Target, a bacterial DinB superfamily protein: MSVSAHLAKHIRAVHFGGNWTSINLKDLLFDVTWQEATTKVQNLNTILALTYHVSYYVTGVLEVFQNRPLEIRDKFSYNHPSISSGADWRHMLDTIYKNAETLAQHIEAIPESQIWEDFVDAKYGNYFSNINGIIEHTHYHLGQIAVIKKLLRTNNS

Starting design, a 67-residue minibinder: SAEELAQQLRDLFEEAIEDNDEAFFKAALFGLRGLGEDEEISPEEAEEIRRAAMKDLPESWLDLLNQ

Predicted structure:
Amino acid sequence: MSVSAHLAKHIRAVHFGGNWTSINLKDLLFDVTWQEATTKVQNLNTILALTYHVSYYVTGVLEVFQNRPLEIRDKFSYNHPSISSGADWRHMLDTIYKNAETLAQHIEAIPESQIWEDFVDAKYGNYFSNINGIIEHTHYHLGQIAVIKKLLRTNNS
Amino acid sequence: SAEELAQQLRDLFEEAIEDNDEAFFKAALFGLRGLGEDEEISPEEAEEIRRAAMKDLPESWLDLLNQ
């Protein structure tokens, strides 16, 4: 299996899972209501904020694959939209899942040599580093979302 | 408070061990490593929470991230 195929598999795994599920975004959020997603637990970010934060970087990398400028700014990575209905929440999740699959398709379609080429500019590193970076970043926040979900449901049981 | 959060996290880790829930334990441990990357919890507070939540947990469970 090529490096690009492995990276695409990992992007899909953190969003959709594999044959045997470790924690993945879609299965984790499947039964999360918009009320739960917007509820603050202690000083932790909300499930909504973390979900948006993860998707912000996925979208930024996807834009580059679609020949658009890299416009990631960390200070905006938590500037999620207002969510006040189940429909708003489901629409946001559907967009996130569609973008993740689109990114995975782009990654697996690139030539192997491109993985080692500069991602936009040499100062941002190569494609491998950026794709692997968002995979690792997603793993961190999946764990945080899982914890918050458990805390919300333990406090409500 | 940081003390309250650390205790809640510790309770979750202990519950996962009792339930033999390696997947949740591993995910939670990994998520705890990322704590303090945003502005709401300082890096110093995050380190304190990690230390308190993980104190005396079994080495075999802490080693799950090394697999």

The site combined a helical surface of the target, running from H139 to L151, with loops around I23 and from K40 to N45. The binder's first helix placed L5 on target L44, L9 on V147, and Q8 and L12 on L151. Its second helix set F24 against target A146, V147 and K150, A27 against I23, and F30 against H139 and Y140, while the G31 backbone hydrogen-bonded to target Q144. In the following loop, binder E40 formed a salt bridge with target K40. All structures and binding effects described here were computed rather than measured.

## Step 1: F24V

The predicted verdict on F24V was a severely impaired binder. In the starting design, this ring on the second helix lay against target A146, V147 and K150. With valine, the binder could not be placed reliably. A short, branched side chain probably could not span that patch, and valine also suits a helix less well.

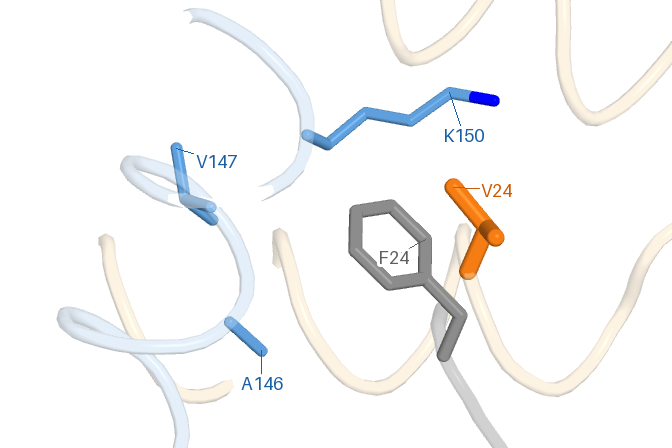
F24V beside target A146, V147 and K150, with the old side chain in gray, the new one in orange and target residues in blue. Throughout, dashed lines are the polar contacts of just the one model drawn; some don't hold up in repeat predictions, and the text doesn't count them.

## Step 2: L5I and G34N

The L5I and G34N variant lost predicted affinity and was dropped. Binder L5 had rested on target L44, whereas isoleucine met Q42 instead. G34 had only grazed target Y140 and Q144, and asparagine packed against Y140. Losing the leucine pairing may have outweighed that new contact, but the substitutions were not tested separately.

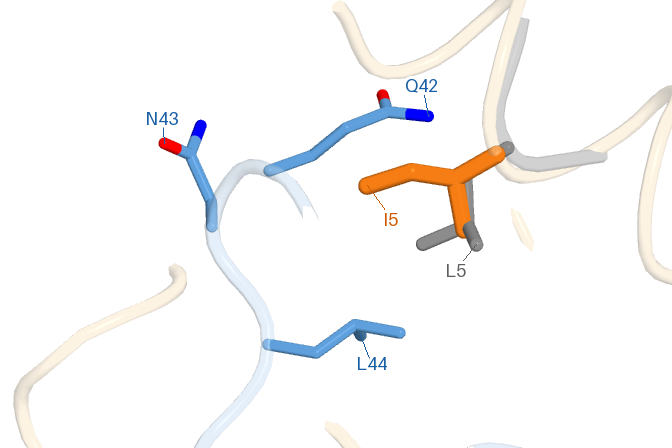
L5I beside target Q42, N43 and L44.

## Step 3: L5N

Binding was modelled for L5N, which hurt it badly, so the starting design remained the current lead. The leucine had covered target L44, and no dependable complex emerged with asparagine. A shorter, polar amide is presumably a poor partner for that hydrophobic side chain, and it may also have weakened the binder's first helix.

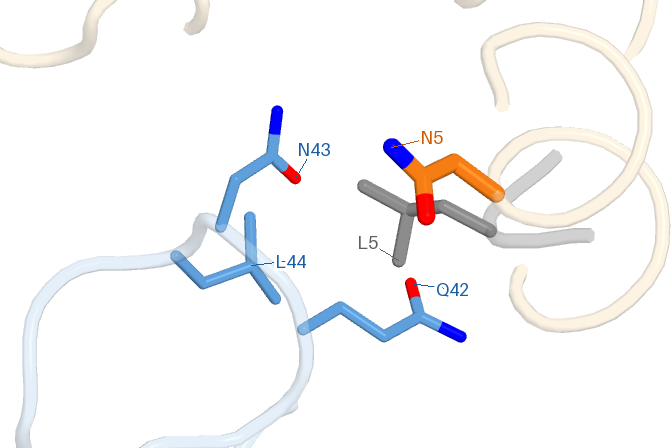
L5N with target Q42, N43 and L44.

## Step 4: A27Y

With A27Y, the complex was expected to be about as stable as before. Alanine had touched only target I23. Tyrosine kept that contact, reached target H139, L142 and G143, and hydrogen-bonded to H139. The wider footprint brought no clear benefit, perhaps because accommodating the ring carried its own cost, and alanine stayed.

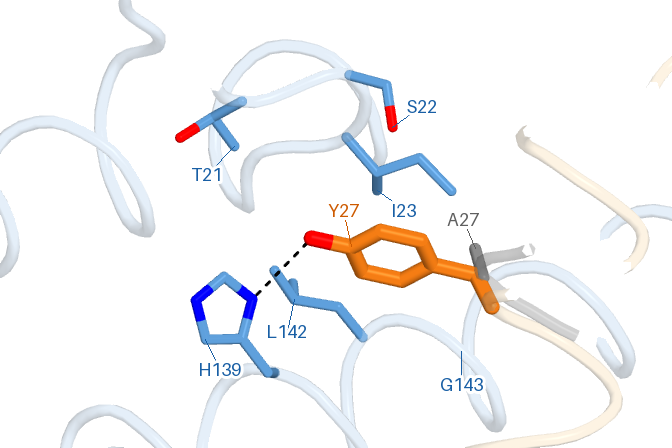
A27Y among target I23, H139, L142 and G143.

## Step 5: S1R and F24Y

The affinity of the S1R and F24Y variant was estimated to be lower than that of the current lead. Binder position 1 lost its backbone hydrogen bond to target Q42, and Y24 retained target A146 and K150 but lost V147. Elsewhere, binder Q8, L12 and E15 gained contacts with target N155, V147 and K150, respectively. The added hydroxyl may have suited the nonpolar patch poorly, although either substitution could have caused the decline.

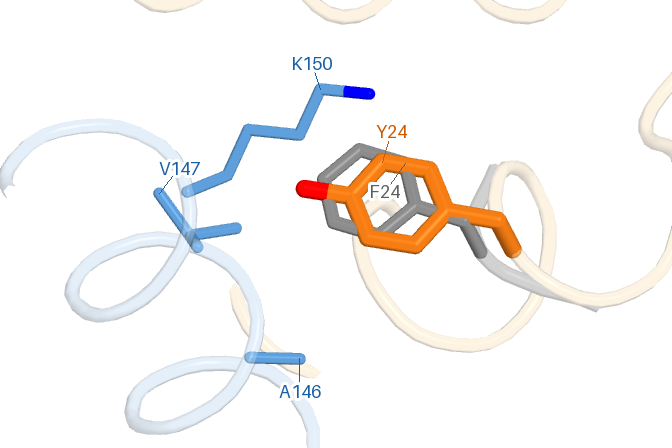
F24Y beside target A146, V147 and K150.

## Step 6: F30L

F30L was judged an improved binder in the prediction and became the current lead. Phenylalanine on the second helix had lain against target H139 and Y140. Leucine kept Y140 and exchanged H139 for target W20. A smaller, nonplanar hydrophobic side chain may have fitted more comfortably among these aromatic residues.

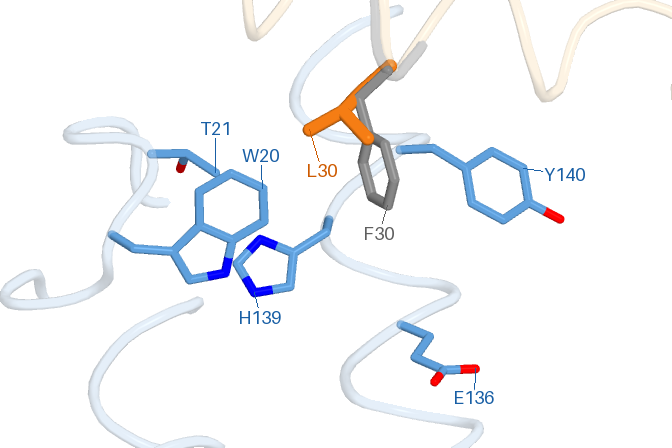
F30L with target W20, H139 and Y140.

## Step 7: A28L

Adding A28L to the new lead caused a large loss of predicted affinity. Alanine had sat at the edge of contact with target G143 and V147, and leucine still only brushed V147. Binder F24 lost target A146 and V147, and L30 lost W20, although L9 gained packing on target V147 and E15 a salt bridge to K150. The extra bulk probably pushed the second helix out of its close fit.

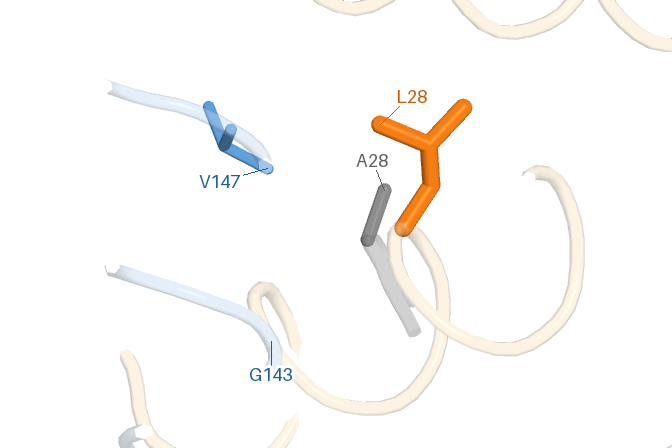
A28L facing target G143 and V147.

## Step 8: L5F and F24L

Together, L5F and F24L greatly hurt computed binding. In the current lead, L5 met target Q42 and L44, while F24 covered target A146, V147 and K150. The variant had no trustworthy placement. Removing the ring at position 24 echoed F24V and was a plausible cause, but the added bulk at position 5 could also have contributed.

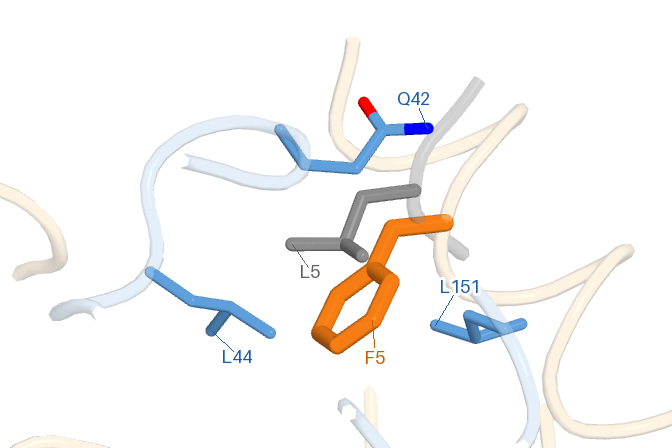
L5F beside target Q42, L44 and L151.

## Step 9: G31R and E40A

With G31R and E40A, the complex was predicted to be far less stable, and its geometry was left uncertain. Glycine had brought the binder backbone within hydrogen-bonding distance of target Q144, where arginine probably lacked room. Alanine also removed the charge that paired with target K40. The two effects could not be separated here.

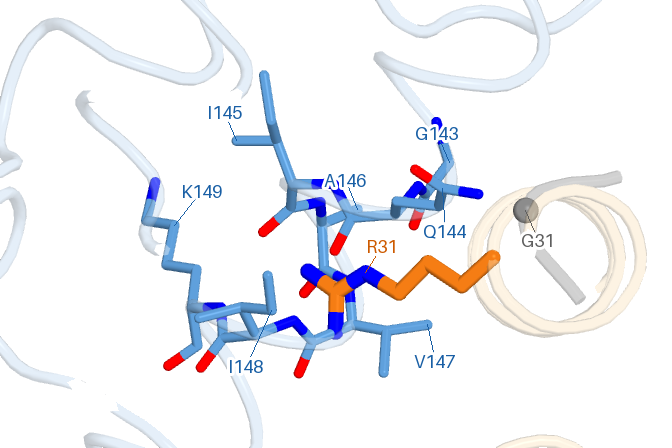
G31R laid onto the earlier design's pose, near target G143, Q144 and V147.

## Step 10: E40Q

The estimated affinity of E40Q was close to that of the current lead, which was kept. The binder loop's salt bridge to target K40 gave way to glancing contacts with K40, N43 and N45, and binder L30 and L65 both lost target W20. The charge pair therefore seemed to contribute little, as is common for salt bridges exposed to water. This made G31R the likelier cause of the previous loss.

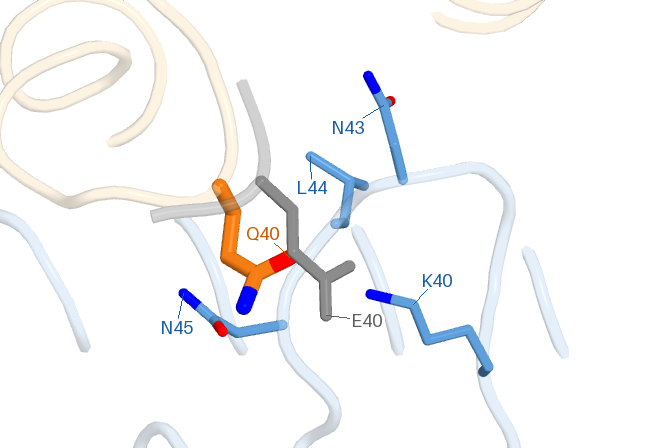
E40Q beside target K40, N43 and N45.

## Step 11: L5F and Q8E

The L5F and Q8E variant lost affinity in the model. F5 still met target Q42 and L44, and E8 preserved both the hydrogen bond to target Q42 and the packing against L151. However, binder S1 lost its backbone bond to target Q42, and D38 lost contact with target N45. Either the larger ring or the new charge may have disturbed the fit along this target loop.

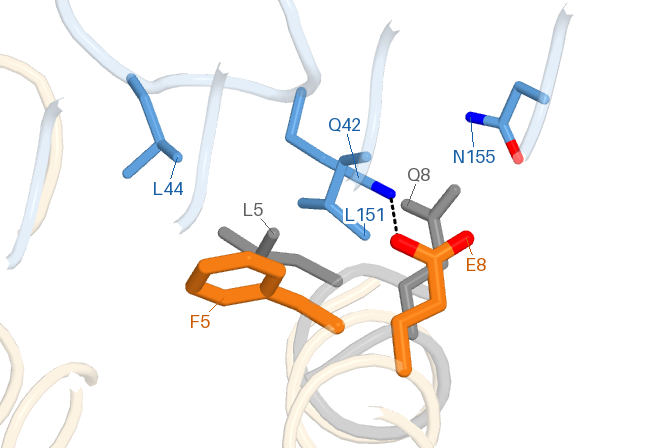
L5F and Q8E with target Q42, L44, L151 and N155.

## Step 12: E4D

Binding was computed for E4D, which neither helped nor hurt it. Both glutamate and aspartate, near the start of the first helix, only skimmed target Q42. Shortening a peripheral side chain while keeping its charge apparently mattered little, and the current lead was unchanged.

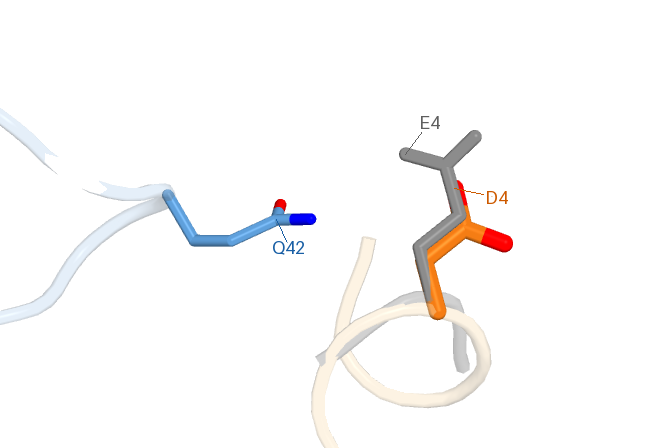
E4D near target Q42.

## Step 13: E4D and L9I

Once the binder acquired both E4D and L9I, the complex was expected to be more stable, and the pair joined F30L in the current lead. Position 4 remained in marginal contact with target Q42, as did position 9 with V147, but binder L12 now packed against target V147. Since E4D alone had been neutral, L9I was the likelier source of the gain. Its different branching may have adjusted how the first helix sat.

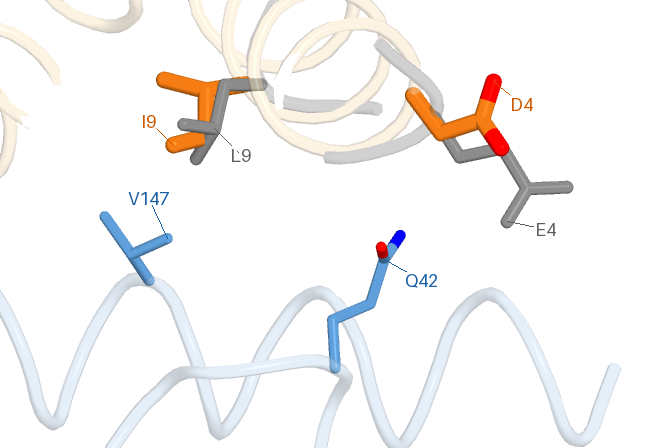
E4D and L9I with target Q42 and V147.

## Step 14: K26H

K26H had an estimated affinity near that of the current lead and was not adopted. Neither lysine nor histidine at this position on the second helix made lasting contact with the target, which fitted the neutral result. A hydrogen bond appeared between binder E37 and target Y140 without evident benefit.

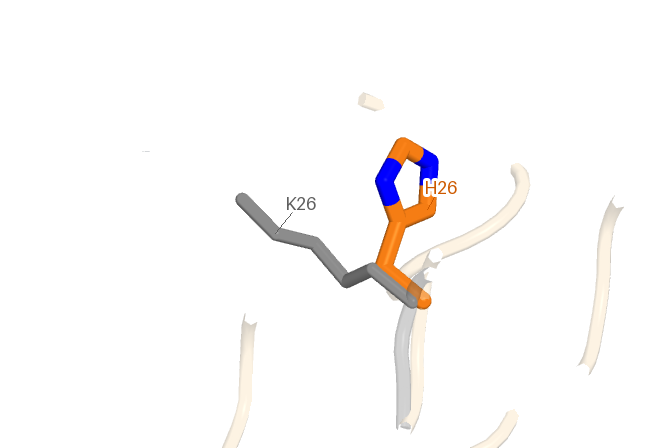
K26H, with no target residue close enough to be drawn.

## Step 15: D4S

The prediction for D4S was an equivalent binder, so aspartate stayed. Serine, like the acidic residues before it, made only slight contact with target Q42. Position 4 thus appeared to need neither a particular length nor a negative charge.

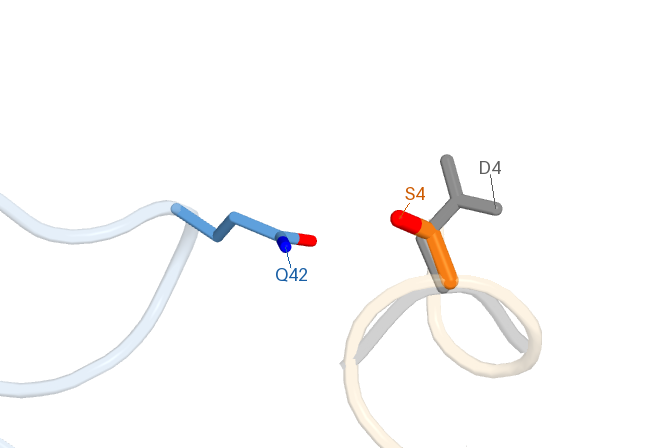
D4S near target Q42.

## Step 16: L12E and E40N

The L12E and E40N variant suffered a steep fall in predicted affinity and gave no reliable bound arrangement. Binder L12 had nestled against target V147, K150 and L151, while E40 had paired with target K40. Because E40Q had been tolerated, suspicion fell mainly on L12E, which put a charge on a largely hydrophobic patch. Asparagine at position 40 was not tested alone, however.

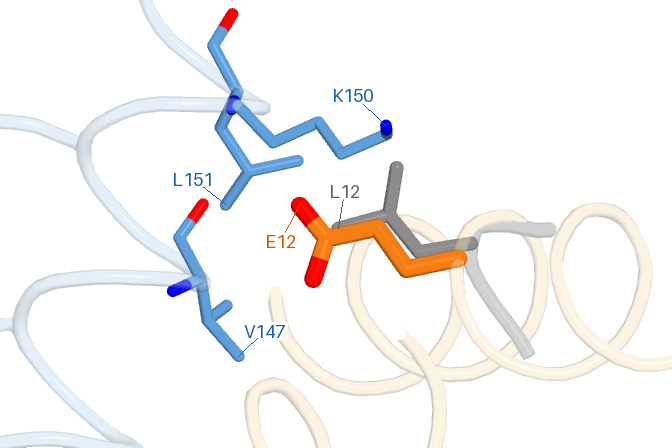
L12E laid onto the earlier design's pose, beside target V147, K150 and L151.

## Step 17: A23H

Modelled binding was neither helped nor hurt by A23H, and the substitution was left out. Binder A23 had lightly touched target S22 and I23. Histidine packed against S22 and hydrogen-bonded to it, while binder D38 lost its packing with target Y78. These changes may have cancelled, or the new bond may have offered little over bonding to water.

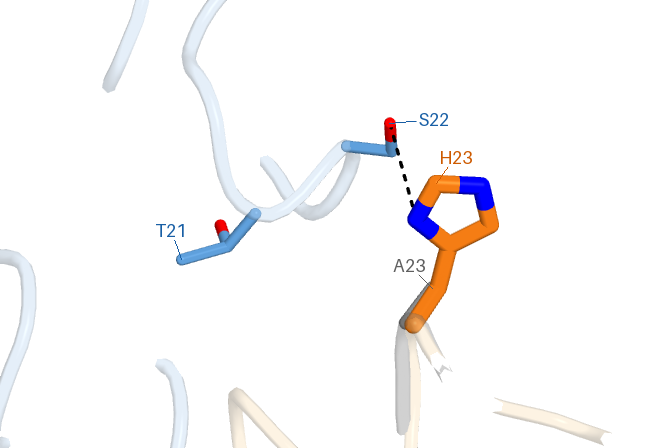
A23H beside target T21 and S22.

## Step 18: F24W

With F24W, the complex was predicted to be more stable, and this variant became the current lead. Tryptophan covered the same target residues as phenylalanine, namely A146, V147 and K150. Binder I9 gained packing against target V147 as L12 lost it. The larger ring system probably covered the two small nonpolar residues and the lysine's hydrocarbon stem more fully.

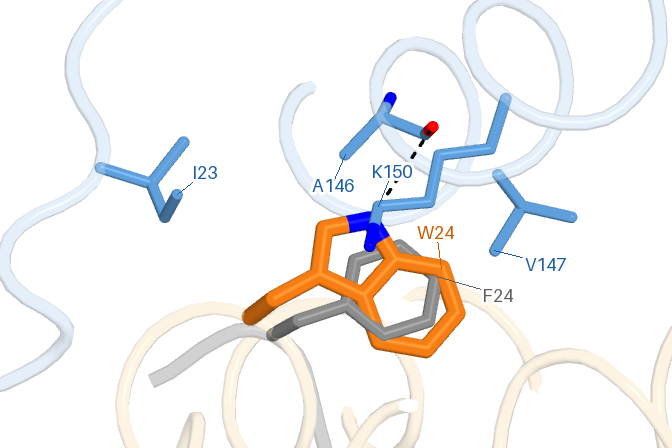
F24W with target I23, A146, V147 and K150.

## The resulting design and what the target wants

The best design overall: SAEDLAQQIRDLFEEAIEDNDEAWFKAALLGLRGLGEDEEISPEEAEEIRRAAMKDLPESWLDLLNQ

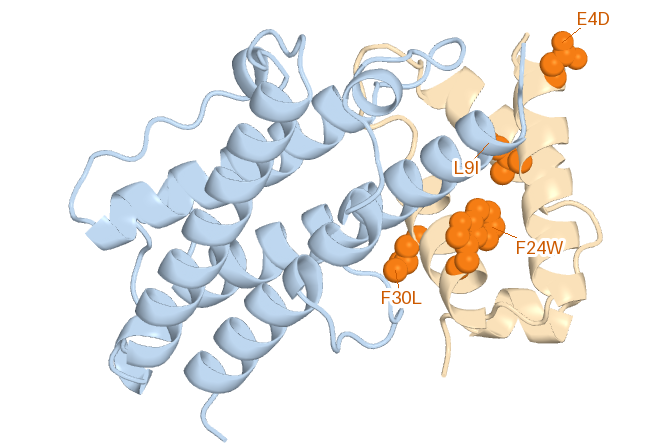
The whole final complex, with the target in pale blue, the binder in pale orange and side chains that differ from the start as orange spheres.

This design carried E4D, L9I, F24W and F30L. It was predicted to bind far better than the starting design, with a confidently modelled interface.

The predictions favored hydrophobic coverage of target A146, V147, K150 and L151. Binder position 24 did best with tryptophan, followed by phenylalanine. Valine was strongly disfavored there, and tyrosine and leucine appeared only in losing pairs. On the first helix, the preferred set was leucine at 5 against target L44, isoleucine at 9 against V147, and leucine at 12 against K150 and L151. Every variant that replaced L5 or L12 fared worse, although only L5N was tested alone. Beside target Y140, leucine at binder position 30 was preferred to phenylalanine.

The predictions also favored small residues where the second helix approached the target closely: alanine at 28 and probably glycine at 31, whose backbone bonded to target Q144. Bulk at those positions and polar side chains on the hydrophobic contacts were the main things to avoid. Binder positions 4, 23, 26 and 27 tolerated the substitutions tried, as position 40 did glutamine, and extra hydrogen bonds from 23 or 27 brought no predicted gain.